# Side-chain replacements in a nanobody against a TetR family regulator

The target was the TetR family transcriptional regulator C-terminal domain-containing protein from Neobacillus, possibly a single domain of it.

Target sequence: MRVPFARFFDYIYENRKFFSILFENKSIETNLFNLIKNLIETRRNNKQKELPKSYVSIDILTASLMGIIIWWIKDGIHYSSEYIANQISLMYK

Starting nanobody, numbered sequentially rather than by an antibody scheme: QVQLQESGGGLVQAGGSLRLSCAASGSISNADYVGWYRQAPGKQREFVAISNKVLTGYAGSVKGRFTISRDNAKNTVYLQMNSLEPEDTAVYYCNVLTKSGEYWGQGTQVTVSA

Structure prediction before any mutation:
Amino acid sequence: MRVPFARFFDYIYENRKFFSILFENKSIETNLFNLIKNLIETRRNNKQKELPKSYVSIDILTASLMGIIIWWIKDGIHYSSEYIANQISLMYK
Amino acid sequence: QVQLQESGGGLVQAGGSLRLSCAASGSISNADYVGWYRQAPGKQREFVAISNKVLTGYAGSVKGRFTISRDNAKNTVYLQMNSLEPEDTAVYYCNVLTKSGEYWGQGTQVTVSA
């Protein structure tokens, strides 16, 4: 499933109880990892249509984003989905 | 405002299968998530499975053997349990989160004999 970058973080926030249960119980499935990976690939392709450039592995970016989302749901939920999306955009130019 | 009633538990030999049902008194089509938990004697209630419209998660001990599903037309959540082991013996509870709140069933006993 392909989800626009901004809507993905809104979705996570709206379903934060569900994701909290997944993360607390270490039930991170390949499907969630692949969903995040596809999000990053889609954003990278859109950003690169004029200037092709990437030096960082998609798998490494996916793993780092997963860690940010886990932290966000566990300890950082006072930050809005918009704030999180913007911060991540600044990191992954 | 949603009442949940589990059924389908019972006694089964190791290696057997059971299908648990959880009937809801109201619509679950817009539930934020549905799930199953279990509690063995003398232990804390533990996570078994959870599902929303997009993702599904399982406890490591049941992954590959148990499948959560639902039928929105029947307002029913299911847990298909295959390759049952004595360690699966517990009272199984369904749970549903909706916009009006979080709801739990009364539980159904599953006993797996060696």
């Amino acid at each position: 499933m392909r989800v626009p970058f901004a809507r993905f973080f809104d979705y996570i926030y709206e379903n934060r109880k569900f994701f909290s249960i997944l993360f607390e119980n270490k039930s991170i499935e390949t499907n969630l990892f692949n969903l995040i990976k596809n999000l990053i690939e889609t954003r990278r392709n859109n950003k690169q249509k004029e200037l092709p450039k990437s030096y960082v592995s998609i798998d490494i970016l996916t793993a780092s984003l997963m860690g940010i989302i886990i932290w966000w749901i566990k300890d950082g939920i006072h930050y809005s989905s918009e704030y999180i999306a913007n911060q991540i955009s600044l990191m992954y130019k | 405002q949603v009442q949940l009633q589990e059924s389908g538990g019972g006694l089964v030999q190791a290696g057997g299968s059971l299908r648990l049902s959880c009937a809801a008194s109201g619509s679950i089509s817009n539930a934020d998530y549905v799930g199953w938990y279990r509690q063995a004697p003398g232990k804390q209630r533990e996570f078994v499975a959870i599902s929303n419209k997009v993702l599904t998660g399982y406890a490591g001990s049941v992954k590959g053997r148990f499948t959560i599903s639902r039928d929105n037309a029947k307002n029913t959540v299911y847990l298909q349990m295959n390759s049952l082991e004595p360690e699966d013996t517990a009272v199984y509870y369904c749970n549903v989160l909706t916009k009006s709140g979080e709801y739990w069933g009364q539980g159904t006993q599953v006993t797996v004999s060696a």

All structures and all shifts in binding described here were computational predictions, and none was checked by experiment.

## CDR2 and the target's helical face

The first design changed Ile50 to Trp and Asn52 to Leu in CDR2, and Leu97 to Trp in CDR3. It came out far behind the starting nanobody in the prediction, with no reliable binding pose. Ile50 had rested against the target's Phe18 and Ile21, Asn52 had hydrogen-bonded to its Tyr11, and Leu97 had met its Lys17. Leucine cannot make that side-chain bond, and the indole rings may have been too large, but the three effects could not be separated. The starting nanobody remained the working design.

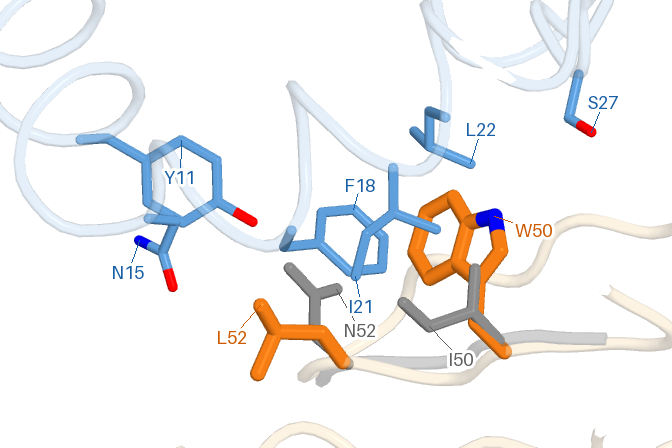
Ile50 to Trp and Asn52 to Leu, laid onto the earlier pose near target Tyr11, Phe18 and Ile21, with old side chains gray, new ones orange and target residues blue. Each close-up shows one of several predicted models, with close polar atoms joined by dashes; a bond that most other predictions lack is treated as absent in the text.

Replacing only Ile50, with Arg, was predicted to impair binding severely, and no trustworthy complex emerged. The target's Phe18 and Ile21 offered a nonpolar surface, where a charged guanidinium group would probably have lost water without finding a partner. Ile50 stayed.

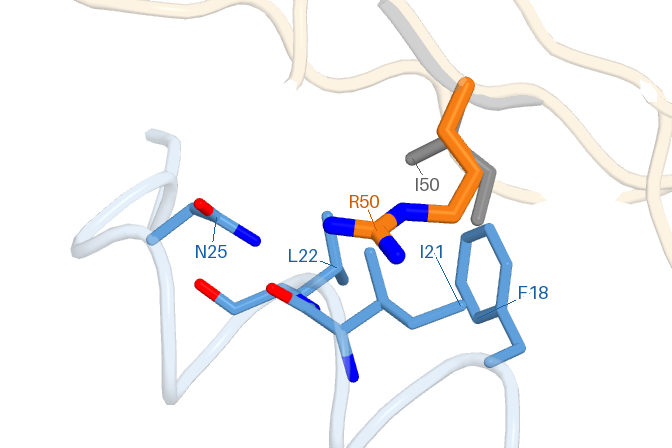
Ile50 to Arg, laid onto the earlier pose beside target Phe18, Ile21 and Leu22.

## CDR1 and the neighboring CDR2 positions

The next design combined Tyr33 to Leu in CDR1 with Tyr58 to Phe in CDR2 and Leu97 to Phe. It ranked worse and was set aside. Tyr33 had spanned the target's Lys17, Phe18 and Ile21, whereas leucine reached only the first two. Phe58 kept a backbone hydrogen bond with target Ser27, Phe97 still met target Lys17, and the nanobody's Asn52 gained a bond to target Asn15. The missing Ile21 contact was a plausible cause, though not an isolated one.

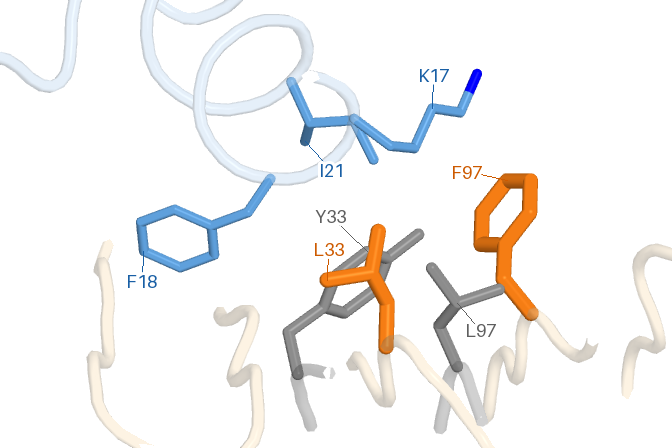
Tyr33 to Leu and Leu97 to Phe, with target Lys17, Phe18 and Ile21.

Changing Tyr33 to Trp alone was computed to be highly unfavorable, leaving the binding pose uncertain. Tryptophan preserved aromatic character, so its wider double ring presumably fitted poorly where tyrosine had lain across the target's Lys17, Phe18 and Ile21. The working design kept its tyrosine.

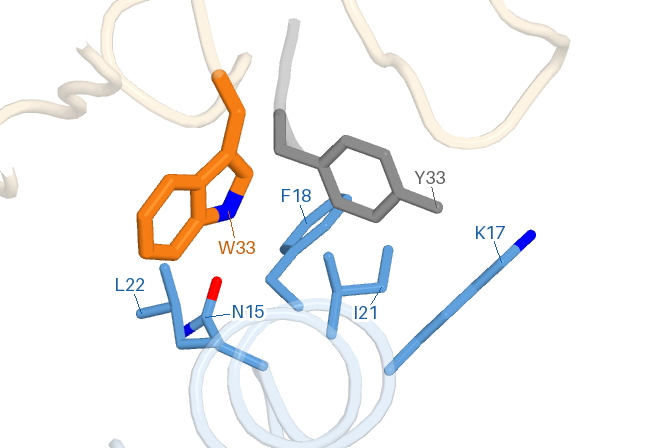
Tyr33 to Trp, near target Lys17, Phe18 and Ile21.

Three CDR2 replacements followed: Leu55 to Val, Gly57 to Asn and Tyr58 to Phe. Together they were predicted to destabilize the complex greatly, and no dependable pose was found. Leu55 had reached the target's Phe18, Phe19, Asn31 and Leu32, a span the shorter valine might not cover. Gly57 had only grazed the target's Leu22 and Ser27, but there may have been little room for a side chain. None of the three was retained.

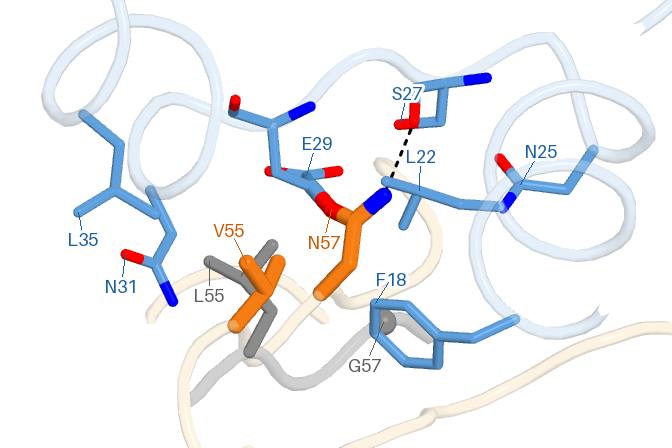
Leu55 to Val and Gly57 to Asn, with target Phe18, Leu22, Ser27 and Asn31.

A design with Asp32 to Glu in CDR1, Ile50 to Met and Ser51 to Ala ranked about level with the working design, which stayed in place. Methionine kept the contacts with target Phe18 and Ile21 and extended to Leu22, suggesting that a flexible nonpolar chain could fit here. Positions 32 and 51 remained marginal to the interface. The nanobody's Thr56 and Tyr58 gained backbone hydrogen bonds with target Thr30 and Glu29, respectively, while its framework residue Phe47 traded target Ile21 and Asn25 for Ile28. The gains and losses may have canceled.

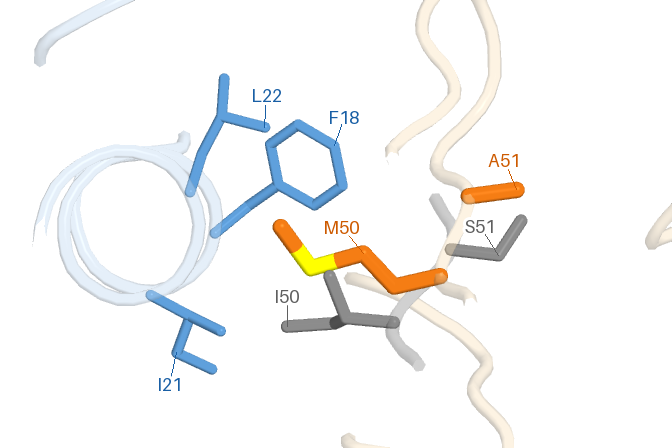
Ile50 to Met and Ser51 to Ala, beside target Phe18, Ile21 and Leu22.

The combination of Tyr33 to Gln, Ile50 to Thr and Tyr58 to Phe ranked far worse, without a credible pose, and was dropped. Tyr33 and Ile50 had jointly covered the target's Phe18 and Ile21. Making both smaller and more polar probably stripped that patch of much of its hydrophobic cover.

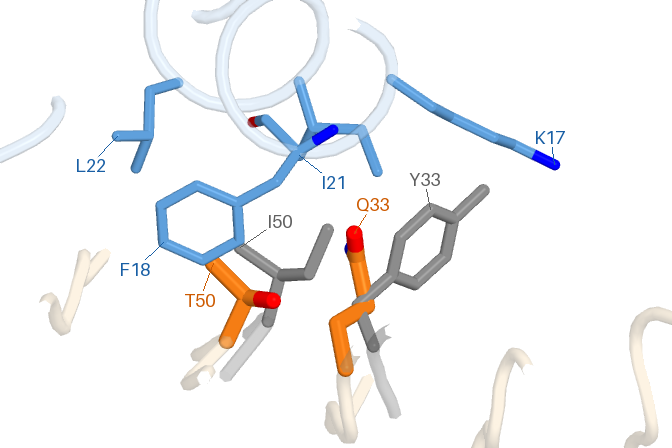
Tyr33 to Gln and Ile50 to Thr, near target Lys17, Phe18, Ile21 and Leu22.

Tyr33 to Asn, together with Ser51 to Asp and Thr56 to Ile, was predicted to impair binding heavily, and the nanobody could not be placed with confidence. Asparagine offered little of tyrosine's nonpolar surface, and aspartate brought a charge to a position that had brushed the target's Phe18. Thr56 had made no consistent contact, so its part was unclear. The working design was unchanged.

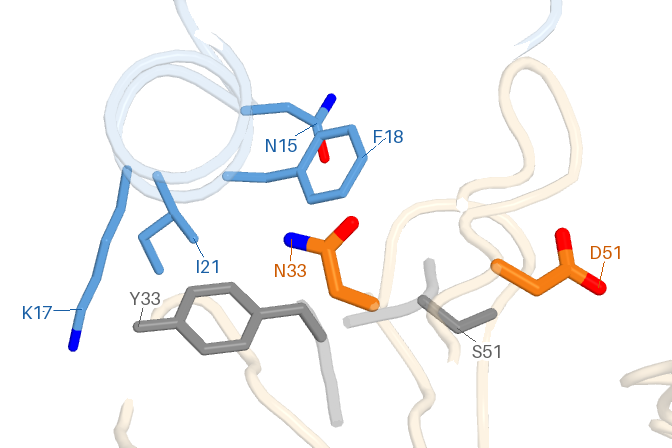
Tyr33 to Asn and Ser51 to Asp, with target Asn15, Lys17, Phe18 and Ile21.

Another design carried Tyr33 to Arg and, in CDR2, Val54 to Ala and Gly57 to Ile. It fell far behind in the prediction, gave no convincing pose and was discarded. Arginine might have been repelled by the target's Lys17, alanine shortened a side chain that had touched the target's Tyr11, and isoleucine added bulk where glycine had none. Any of these could have contributed.

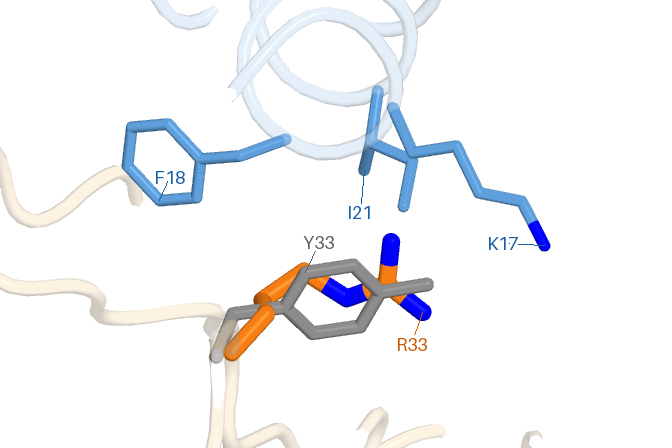
Tyr33 to Arg, laid onto the earlier pose by target Lys17, Phe18 and Ile21.

On its own, Tyr33 to Val was computed to be unfavorable and was not adopted. Valine held on to the target's Phe18 but lost Lys17 and Ile21. Nonpolar character was apparently not enough at this position, where the side chain also needed reach.

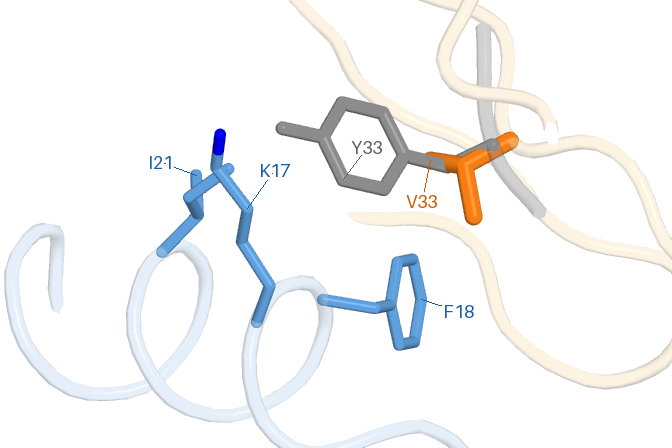
Tyr33 to Val, facing target Lys17, Phe18 and Ile21.

## CDR2 along the target's helix and loop

Ile50 to Trp, Asn52 to Trp and Gly57 to Arg were made together, and were predicted to destabilize the complex drastically. No reliable pose remained, and the working design stood. Ile50 and Asn52 had both touched the target's Phe18, so two indoles probably crowded that area. Asn52's hydrogen bond to target Tyr11 may also have been lost.

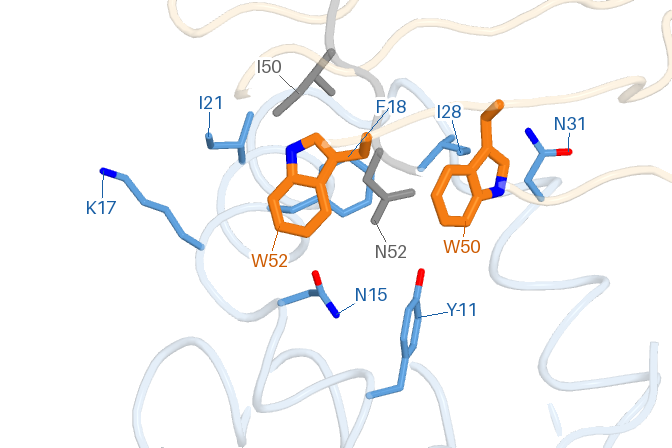
Asn52 to Trp and Ile50 to Trp, near target Tyr11, Asn15, Phe18 and Ile21.

The following design changed Lys53 to Asn in CDR2, Tyr58 to Arg and Leu97 to Asn. It came out ahead in the prediction and became the working design. Arg58 kept the backbone hydrogen bond with the target's Ser27 and added both a backbone hydrogen bond and a salt bridge with its Glu29. Position 53 had no persistent contact before or after, and Asn97 gave up leucine's contact with target Lys17. Pairing with the acidic loop residue was the most visible gain, although arginine was not tested alone.

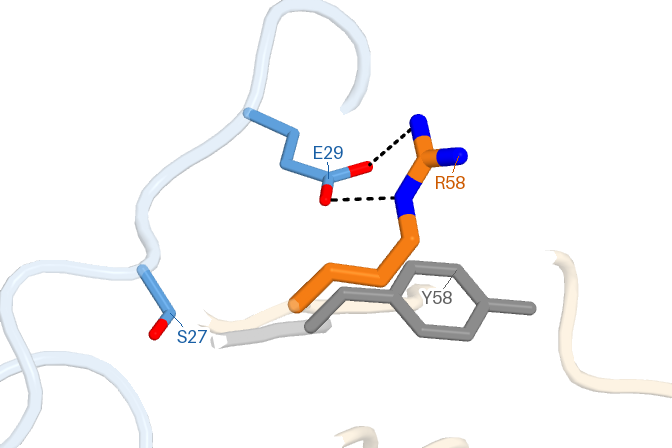
Tyr58 to Arg, with target Ser27 and Glu29.

On this new background, Asn52 to Ser, Thr56 to Tyr and Gly57 to Ala ranked far worse and were rejected. Serine still touched the target's Phe18 but lost the hydrogen bond to its Tyr11, and Tyr56 lacked even threonine's light contacts. The pose shifted, bringing Ala57 against target Phe18 and moving the nanobody's Leu55 from target Asn31 and Leu32 toward Tyr11 and Asn15. The lost bond and the displaced loop may both have mattered.

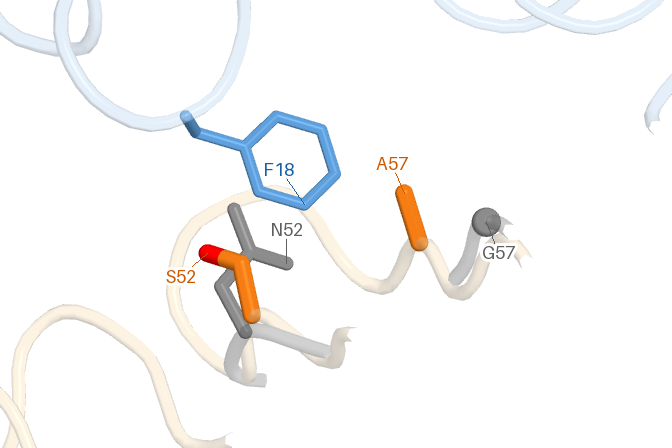
Asn52 to Ser and Gly57 to Ala beside target Phe18, with the old binder laid onto the new pose.

Ile50 to Leu, Thr56 to Asn and Gly57 to Leu were computed to be strongly unfavorable as a set, and were also rejected. Leu57 lay against the target's Phe18, Leu22 and Ile28, and Asn56 made backbone hydrogen bonds with its Thr30 and Asn31. However, position 50 lost target Phe18, and the nanobody's Arg58 lost its bond with target Ser27. Given the many new contacts, the size of the drop was hard to explain, though Leu57 may have displaced a better arrangement.

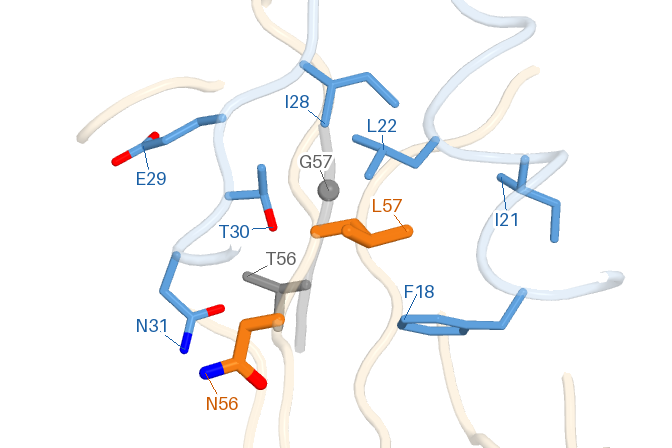
Gly57 to Leu and Thr56 to Asn, with target Phe18, Leu22, Ile28, Thr30 and Asn31.

The single replacement of Asn52 with Lys was predicted to improve binding and was carried into the working design. Lysine exchanged the hydrogen bond to the target's Tyr11 for one to its Asn15, while lying against Tyr11, Asn15 and Phe18. A slender hydrocarbon chain with a polar tip seemed to suit this mixed aromatic and amide surface. The nanobody's Val54 also gained a backbone hydrogen bond with target Asn31 and a contact with Leu35, although its Phe47 traded target Asn25 and Ser27 for Ile28.

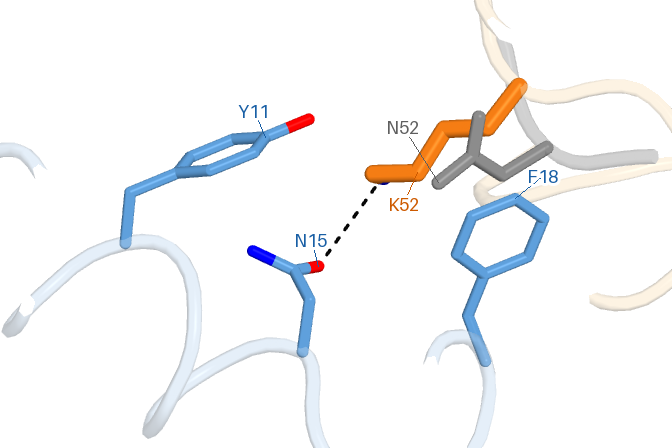
Asn52 to Lys, among target Tyr11, Asn15 and Phe18.

## The patch around target Phe18 and Ile21

Ile50 to Leu was then tried by itself, and it came out behind in the prediction, so isoleucine stayed. Both isomers touched the target's Phe18 and Ile21. The contacts therefore did not explain the difference, which may have reflected how the two branching patterns fitted their surroundings.

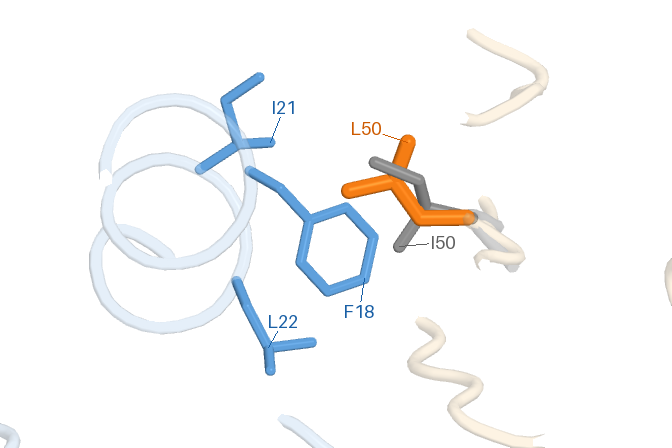
Ile50 to Leu, beside target Phe18, Ile21 and Leu22.

Tyr33 to Ile, Ile50 to Leu and Arg58 back to Tyr were combined in one design. This set was predicted to stabilize the complex and became the working design. In a shifted pose, Ile33 reached the target's Lys17, Phe18 and Ile21, of which tyrosine had by then touched only the last two. Leu50 extended to target Leu22, as did the nanobody's Phe47. Tyr58 gave up the salt bridge with target Glu29 and regained the backbone hydrogen bond with Ser27. Since Leu50 alone had ranked worse, its effect probably depended on its partners, and no single replacement could be credited.

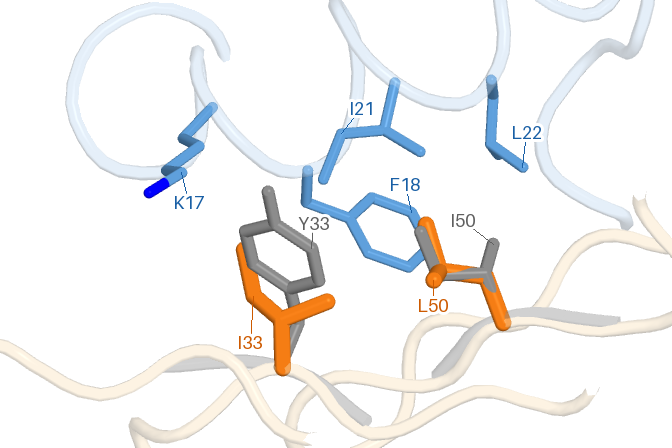
Tyr33 to Ile and Ile50 to Leu with target Lys17, Phe18, Ile21 and Leu22, the old binder laid onto the new pose.

## What the target wants from a binder

That design was the best overall, ranking far better than the start and having a confidently predicted interface. It carried five net replacements: Tyr33 to Ile, Ile50 to Leu, Asn52 to Lys, Lys53 to Asn and Leu97 to Asn.

Final nanobody: QVQLQESGGGLVQAGGSLRLSCAASGSISNADIVGWYRQAPGKQREFVALSKNVLTGYAGSVKGRFTISRDNAKNTVYLQMNSLEPEDTAVYYCNVNTKSGEYWGQGTQVTVSA

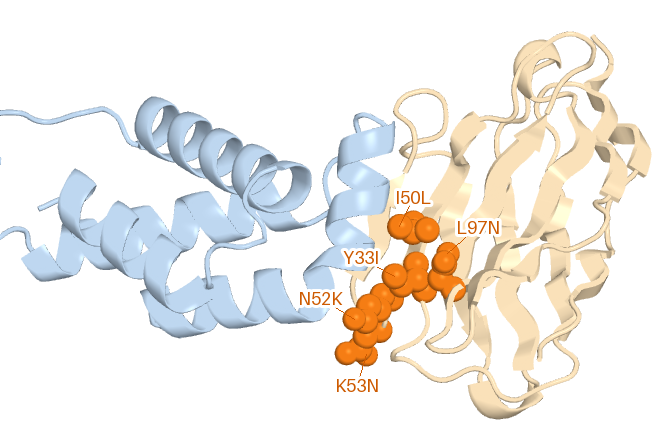
The whole final complex, with the target pale blue, the nanobody pale orange and the side chains that differ from the start as orange spheres.

The predictions favored well-fitted nonpolar cover for the target's Phe18, Ile21 and Leu22. Nanobody position 33 did best with Tyr or Ile, each able to reach target Ile21 as well as Phe18. Position 50 suited a medium-sized hydrophobic residue, with the choice among Ile, Met and Leu apparently depending on context. The nanobody's Phe47 and Leu55 completed this cover.

Around that patch, the predictions favored hydrogen-bonding partners. Lys52, which bonded to target Asn15, was the only replacement predicted to help on its own. In the final model, the nanobody's Thr56 bonded to target Glu29 and Thr30, and its Asn97 to target Lys17. Position 58 accepted Tyr or Arg, so a salt bridge with target Glu29 appeared optional.

The predictions argued against Trp or Val at position 33 and Arg at position 50, each tested alone. Designs with polar or charged replacements at 33, Trp or Thr at 50, Leu, Trp or Ser at 52, Val at 55, or any tested substitute for Gly57 also ranked far worse, although those changes were only ever made in combination.